# Reshaping a nanobody against phosphopantetheine adenylyltransferase

The starting design is a 123-residue nanobody that sits across a helix and neighbouring strands of bacterial phosphopantetheine adenylyltransferase, an enzyme of coenzyme A biosynthesis. All structures and binding outcomes here are computed rather than measured.

Target sequence: MRRAVCPGSYDPVTNGHLDIIERASKLFDEVVVAVLINKSKKSLFSVEERLEMLREVTEPWPNVRIDAWHGLLVDYCRTNGIGAIVKGLRAVSDFDYELQMAQMNQQLSGVETMFMSTNPQYSFLASSLVKEVATYGGDVSDLVPAKIEQRLRERLAERA

Starting nanobody: QVQLVESGGGLVQAGGSLRLSCAASESISSFYDVGWFRQAPGPEREFVATIRMRVDIKYYRNSVKGRFTISRDNAKNTVYLQMNNMKPEDTAVYYCAAIKDIGGFRPSEYAYWGQGTQVTVSS

Predicted complex (target, then binder):
Amino acid sequence: MRRAVCPGSYDPVTNGHLDIIERASKLFDEVVVAVLINKSKKSLFSVEERLEMLREVTEPWPNVRIDAWHGLLVDYCRTNGIGAIVKGLRAVSDFDYELQMAQMNQQLSGVETMFMSTNPQYSFLASSLVKEVATYGGDVSDLVPAKIEQRLRERLAERA
Amino acid sequence: QVQLVESGGGLVQAGGSLRLSCAASESISSFYDVGWFRQAPGPEREFVATIRMRVDIKYYRNSVKGRFTISRDNAKNTVYLQMNNMKPEDTAVYYCAAIKDIGGFRPSEYAYWGQGTQVTVSS
Repeated sequence: MRRAVCPGSYDPVTNGHLDIIERASKLFDEVVVAVLINKSKKSLFSVEERLEMLREVTEPWPNVRIDAWHGLLVDYCRTNGIGAIVKGLRAVSDFDYELQMAQMNQQLSGVETMFMSTNPQYSFLASSLVKEVATYGGDVSDLVPAKIEQRLRERLAERA
Repeated sequence: QVQLVESGGGLVQAGGSLRLSCAASESISSFYDVGWFRQAPGPEREFVATIRMRVDIKYYRNSVKGRFTISRDNAKNTVYLQMNNMKPEDTAVYYCAAIKDIGGFRPSEYAYWGQGTQVTVSS
């Protein structure tokens, strides 16, 4: 069985993330979407909330699994039989850094990194941009699924 | 070889409470997920609640949030479902289920199942 991981903060999940997850789901027997827990980083949504949102938006893809992890990604891959890390390369990505990480991870555990070019319409898209736009009342309806947009608006209203 | 045994089912009046127990034949910490599914008359078992054991994150079906609480006792190898403010639509056979790999919310993802325990909520 070929299992891949799509790691990230997913705070929140965006249409750019879902593009990569869907395309990975067509290339691998299973895809794990892993929320990486960073206890030193302040998030808009709790880990539980991010996992619930991911479950809802990935429901159409029966070979997609949702998980959370605190620790080295390569240890997660080794423990869970994951042979590939799938990453989207956006226009704003630092490819040299990503290549160094991919080489290090391969040396540490033998896990490969597969880079996917992002859909051009999402080349600028990150969760931080979505949060910033929504905070100032901008329209994010084309950047995140409707259910995620609703949760985002509710959370930002609570903090206003 | 893995055995899960449910207990605590029965008849309860609407608004009442029941506590289900799921005793495992091995350490519940060895599972990736342990949780509860239910089946009313109809086509499929539905997700109720699970614990992702390694990170102790709990998931609930929306219709039971705030009314049901999943918990565990590692020393007794037991997972519990506390069901409060029960409604007639909660009537079902409740199953404990577990998996030693990354699971989700679909019954087809779970490898180990108990025999089920009947819960009936009378009006």

Numbering runs sequentially along each chain, without an antibody scheme. The binder's Y32 (CDR1) and R52 (CDR2) converge on target D67, while its I57 and Y59 rest on the helix around target L51. In CDR3, I102 lies against target V32, R65, D67 and N80, and D101 and E109 form salt bridges with target R3 and R65, respectively.

## Step 1: K to T at position 58

After this swap, predicted affinity is about the same. The CDR2 lysine has no steady target contact, and threonine only grazes target E48, so little seems to be at stake. The starting design stays.

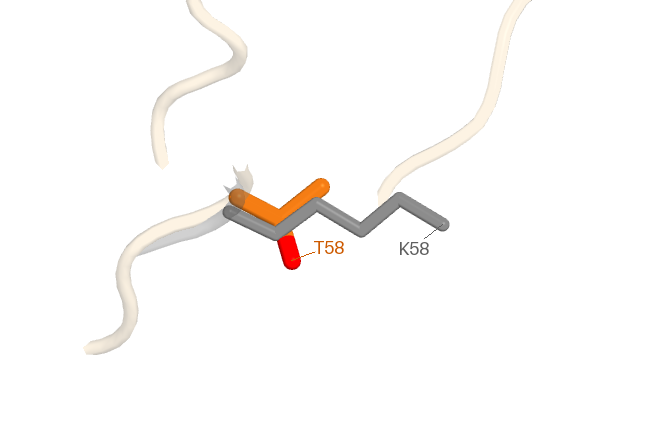
K to T at position 58, with the old side chain gray and the new one orange; target residues, blue in other close-ups, are too distant to appear. Each close-up shows one of several predicted models, with close polar atoms joined by dashes; the discussion ignores those that don't recur across predictions.

## Step 2: K to T at position 58, G to R at 104, F to W at 105

Together these swaps strengthen predicted binding, and all three are carried forward. Where glycine had no steady contact, R104 forms a salt bridge with target E59 and hydrogen bonds to target T58 and the backbone of target R55 and V64. The larger ring of W105 keeps phenylalanine's contact with target R55 and also reaches target L51. Since the swap at 58 is neutral alone, the CDR3 pair probably supplies the gain.

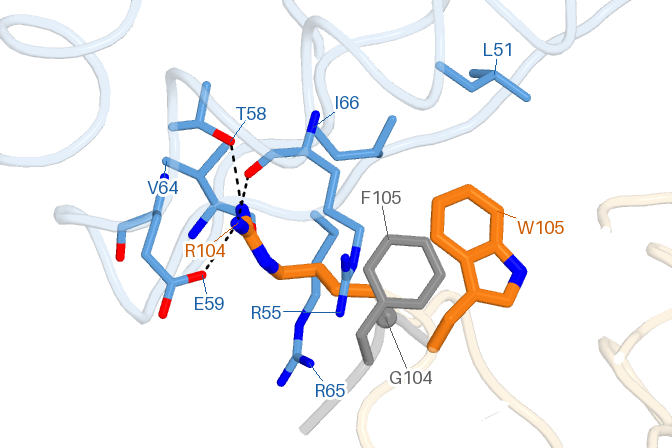
G to R at position 104 and F to W at 105, with target L51, R55, T58, E59 and V64.

## Step 3: R to Q at position 52, I to L at 102

Against the best design so far, this pair is predicted to bind far more weakly. R52 pairs with target D67 and hydrogen bonds to the backbone of target I66, whereas the shorter, neutral glutamine only brushes the surface. L102 keeps much of isoleucine's packing, which points to position 52, although neither swap is tested alone.

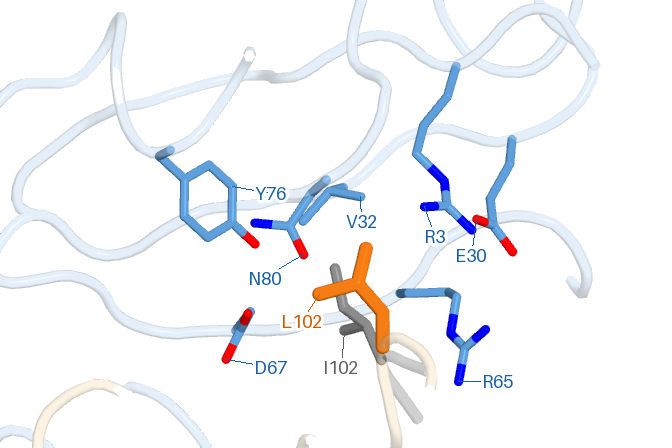
I to L at position 102, with target R3, V32, R65 and D67.

## Step 4: Y to Q at position 32, R to H at 54, Y to N at 59

Grafting these swaps onto the best design so far loosens its modelled grip. Q32 gives up tyrosine's hydrogen bond and packing with target D67, and N59 loses the ring's contacts with target E48 and E52. H54 finds new hydrogen bonds to target D67 and the A68 backbone but leaves target T79 and N80. The new bonds apparently cannot offset the losses.

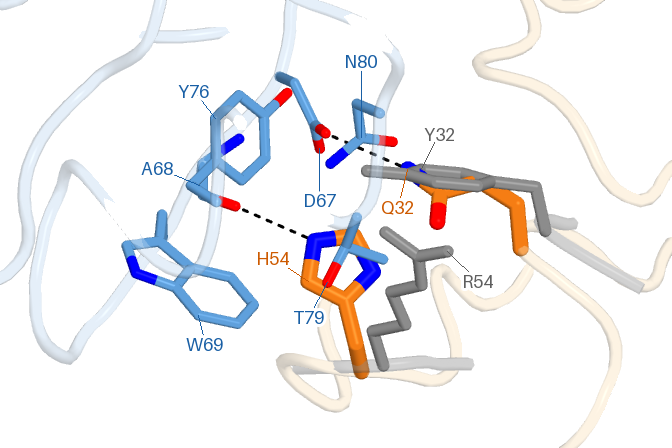
R to H at position 54 and Y to Q at 32, with target D67, A68, W69, T79 and N80.

## Step 5: R to W at position 54

Relative to the best design so far, this swap greatly weakens the predicted association. The long, flexible arginine lies against target W69 and T79 and hydrogen bonds to target N80. Tryptophan retains only the T79 contact, perhaps because a rigid ring cannot follow the same path.

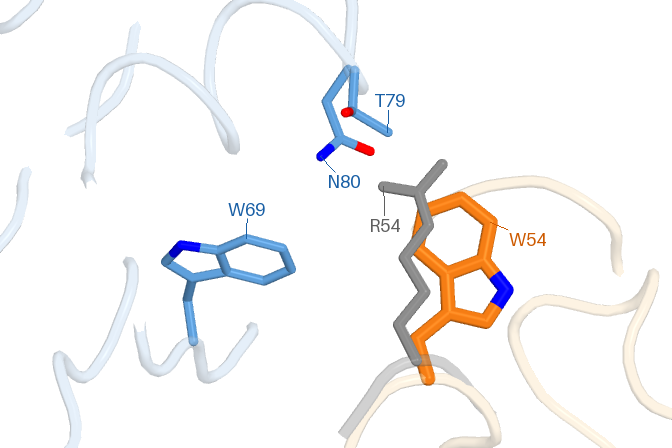
R to W at position 54, with target W69, T79 and N80.

## Step 6: G to W at position 103

After this CDR3 swap, predicted affinity is far lower. Glycine lightly touches target R65 and I66. The variant cannot be placed reliably on the target, so crowding by the large ring is only a possible explanation.

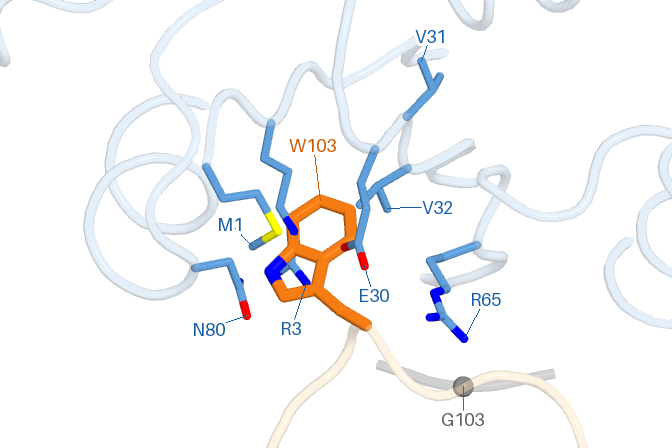
G to W at position 103, laid onto the earlier design's pose, with target R3, E30, V32, R65 and N80.

## Step 7: R to Y at position 54

Tyrosine here weakens predicted binding. It preserves arginine's packing against target W69 but loses target T79 and N80. Like tryptophan, it covers only part of the surface that arginine spans.

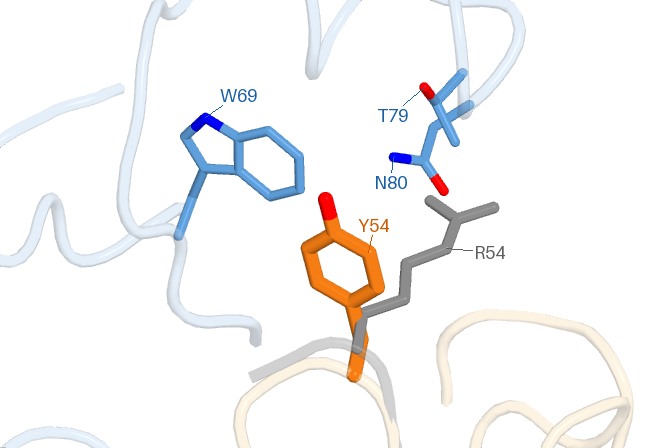
R to Y at position 54, with target W69, T79 and N80.

## Step 8: G to T at position 103

Compared with the best design so far, the threonine variant is predicted to bind more strongly, and it is kept. Like glycine, T103 only skims target R65 and I66. Elsewhere, binder D101 gains a salt bridge to target R65, while R104 trades its bridge to target E59 for packing and R54 loses its bond to target N80. These mixed changes do not explain the gain; threonine may restrain a loop that glycine leaves floppy.

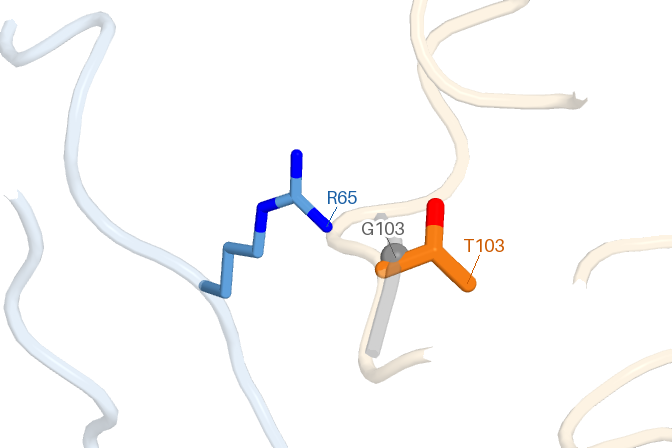
G to T at position 103, with target R65.

## Step 9: E to D at position 109

Adding this swap loosens the design's predicted grip. Glutamate lies against target R65, and the shorter aspartate forms a salt bridge with it instead. However, binder D101 loses its own bridge to that arginine, so the new ion pair may merely displace an existing one.

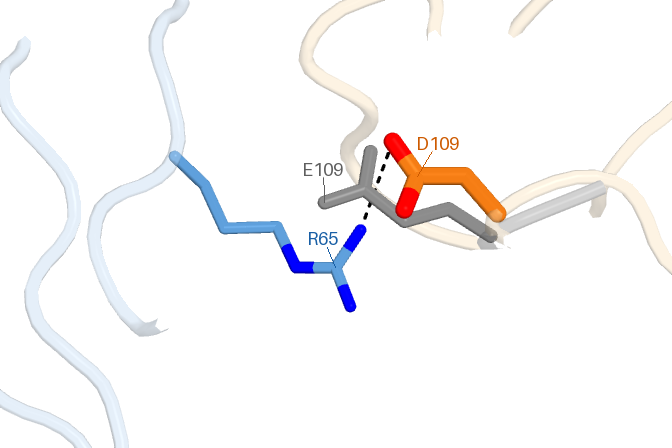
E to D at position 109, with target R65.

## Step 10: Y to H at position 32, R to M at 52

Relative to the best design so far, this pair strengthens the computed association, and both swaps are kept. H32 preserves the hydrogen bond to target D67. M52 abandons arginine's salt bridge and backbone hydrogen bond but settles against target L51 and D67. A charge at 52 is thus dispensable in this setting, and methionine may offer packing that glutamine lacks in step 3. Neither swap can be credited alone.

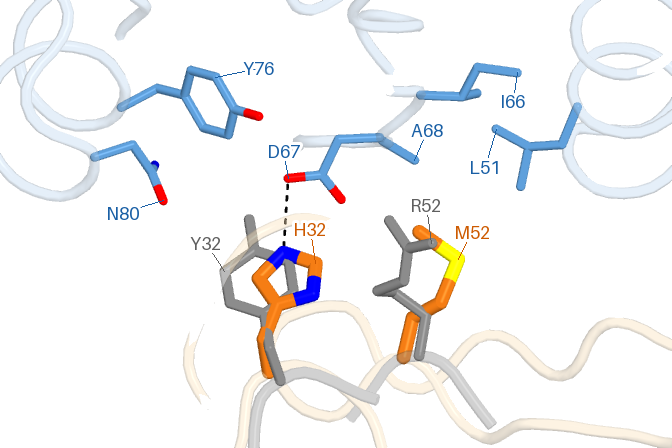
R to M at position 52 and Y to H at 32, with target L51, I66 and D67.

## Step 11: T to F at position 103

With phenylalanine in place, predicted affinity is far lower. The ring gains no packing over threonine and only grazes target R65. Hydrogen bonds from binder N62 to target E52 and from binder R104 to the target R55 backbone disappear, suggesting that bulk here disturbs the wider fit.

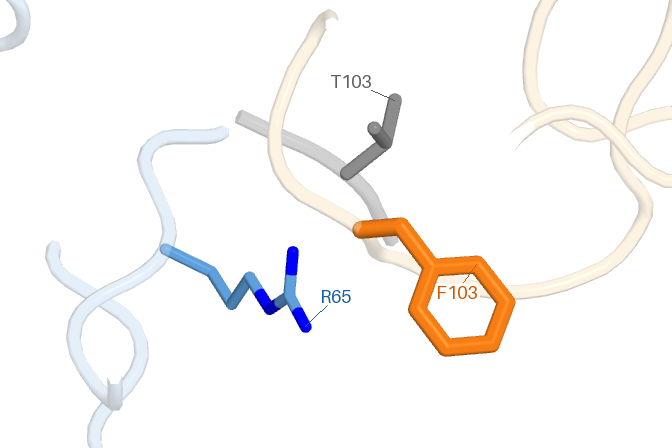
T to F at position 103, with target R65.

## Step 12: T to N at position 58

This swap strengthens predicted binding and is carried forward. Both side chains make only glancing contact with target E48. The gains appear in CDR3: D101 bridges to target R65, W105 meets target L51, and R106 bonds to the backbone of target W61. The contacts do not show how asparagine would cause this.

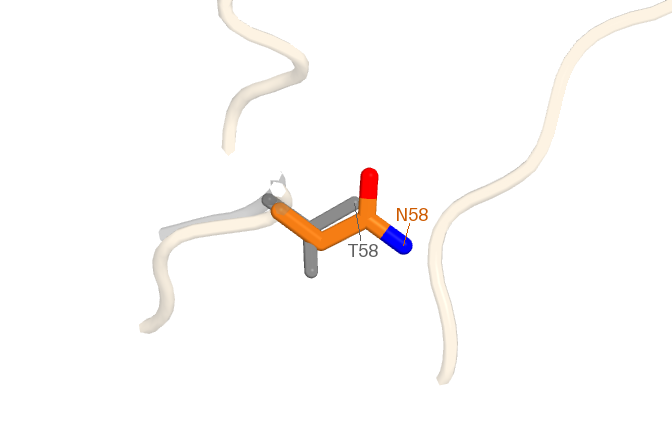
T to N at position 58, with no target residue near enough to draw.

## Step 13: H to K at position 32, V to W at 55, N to Y at 58

Set against the best design so far, this trio gives weaker modelled binding. K32 bonds to target N80 in place of D67, and Y58 stays marginal. W55 reaches further than valine, touching target I37 and H70 as well as W69, but binder R54 loses its bond to target N80. New contacts at one position evidently need not improve the whole.

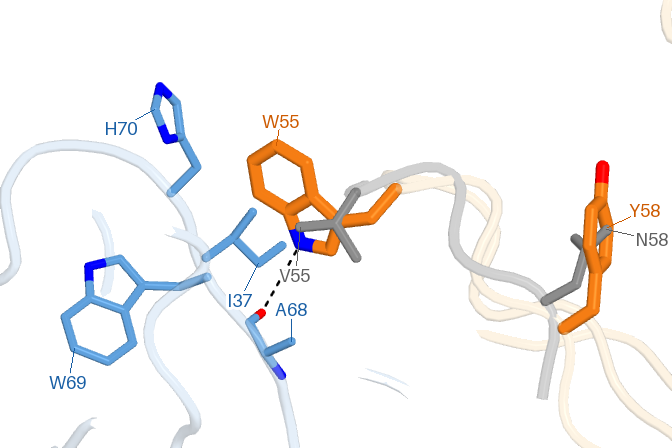
V to W at position 55 and N to Y at 58, with target I37, A68, W69 and H70.

## Step 14: T to Y at position 103

Grafting tyrosine onto the best design so far sharply loosens its predicted grip. Like threonine, it hardly engages target R65 and I66. As with phenylalanine, neighbouring R104 loses its bond to the target R55 backbone, again suggesting that a ring unsettles the loop.

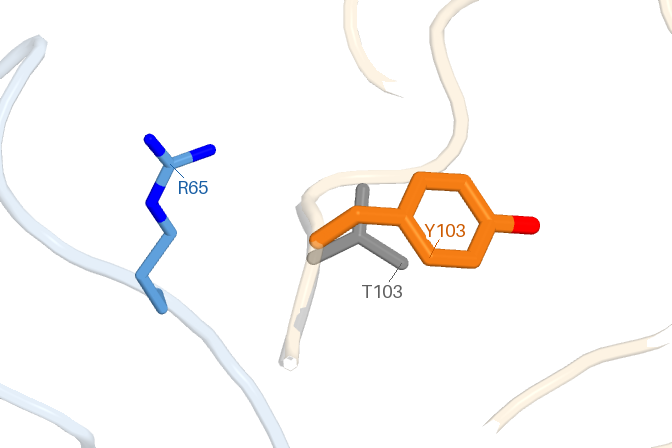
T to Y at position 103, with target R65.

## Step 15: V to I at position 55

This swap leaves the predicted association essentially unaltered, so valine stays. Both residues rest on target A68 and W69, and isoleucine's extra carbon finds no new partner.

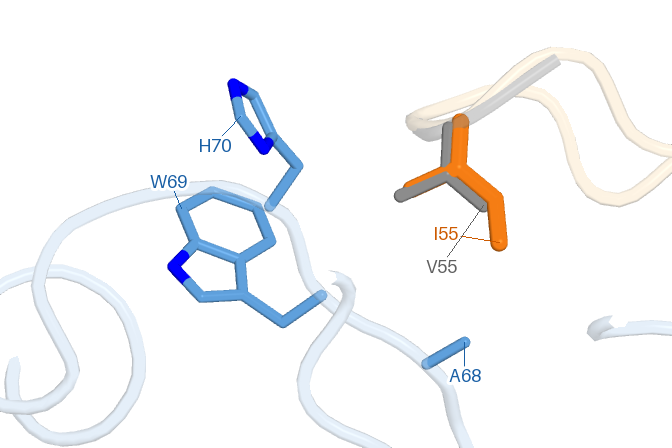
V to I at position 55, with target A68, W69 and H70.

## Step 16: V to I at position 55, I to Q at 57, R to Y at 106

After these swaps, computed affinity is far lower. No dependable binding arrangement emerges, so the new contacts are unknown. Since I55 is tolerated alone, suspicion falls on replacing I57, which sits against target V47, or R106, which hydrogen bonds to the backbone of target W61, P62 and V64. A single tyrosine hydroxyl is unlikely to reproduce that network.

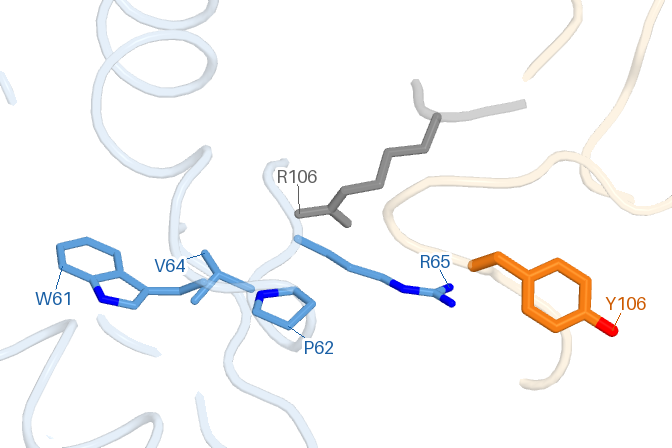
R to Y at position 106, laid onto the earlier design's pose, with target W61, P62, V64 and R65.

## Step 17: D to E at position 101, T to W at 103, W to Y at 105

This combination greatly weakens predicted binding. E101 loses aspartate's salt bridges to target R3 and R65, and Y105 keeps target R55 but no longer reaches target L51 or I66. W103 only brushes target I66. The result agrees with the other rings at 103, although all three swaps may contribute.

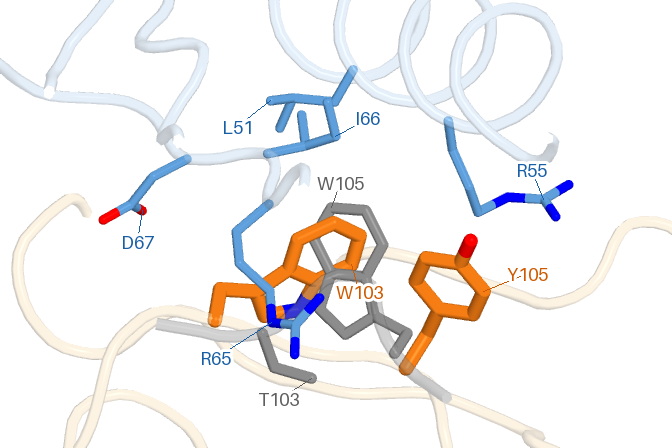
W to Y at position 105 and T to W at 103, with target L51, R55, R65 and I66.

## The resulting design

The best design overall comes from step 12 and is predicted to bind far better than the start, with a confidently modelled interface. Its new residues are H32, M52, N58, T103, R104 and W105.

Final nanobody: QVQLVESGGGLVQAGGSLRLSCAASESISSFHDVGWFRQAPGPEREFVATIMMRVDINYYRNSVKGRFTISRDNAKNTVYLQMNNMKPEDTAVYYCAAIKDITRWRPSEYAYWGQGTQVTVSS

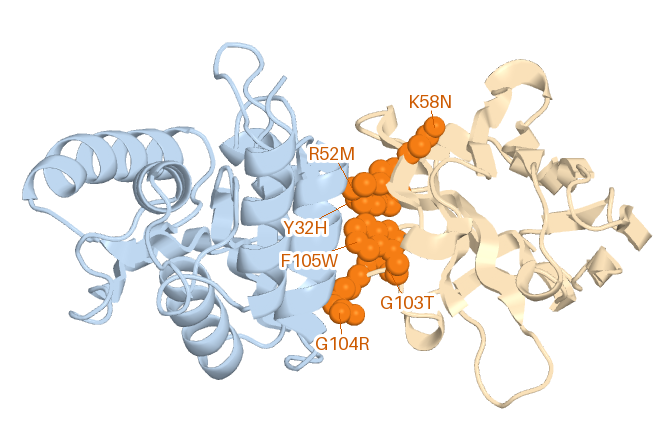
The whole final complex, with the target pale blue, the binder pale orange and side chains that differ from the start as orange spheres.

## What this target wants from a binder

The predictions favor a CDR3 that combines charge pairing, packing and backbone recognition. Acidic D101 and E109 meet the target's R3 and R65 patch, while hydrophobic I102 and W105 cover the surfaces around target V32 and L51. Arginines at 104 and 106 donate hydrogen bonds to the target backbone.

Outside CDR3, they favor a hydrogen-bonding histidine at 32 for target D67, paired with a flexible, nonpolar methionine at 52. The preferred CDR2 also has arginine at 54, aliphatic residues at 55 and 57, asparagine at 58, and tyrosine at 59 along the target helix.

The clearest things to avoid are aromatic rings at 54 and at 103, where a small threonine does best. Shortening the acid at 109 also lowers predicted affinity, a reminder to weigh each new contact against those lost elsewhere.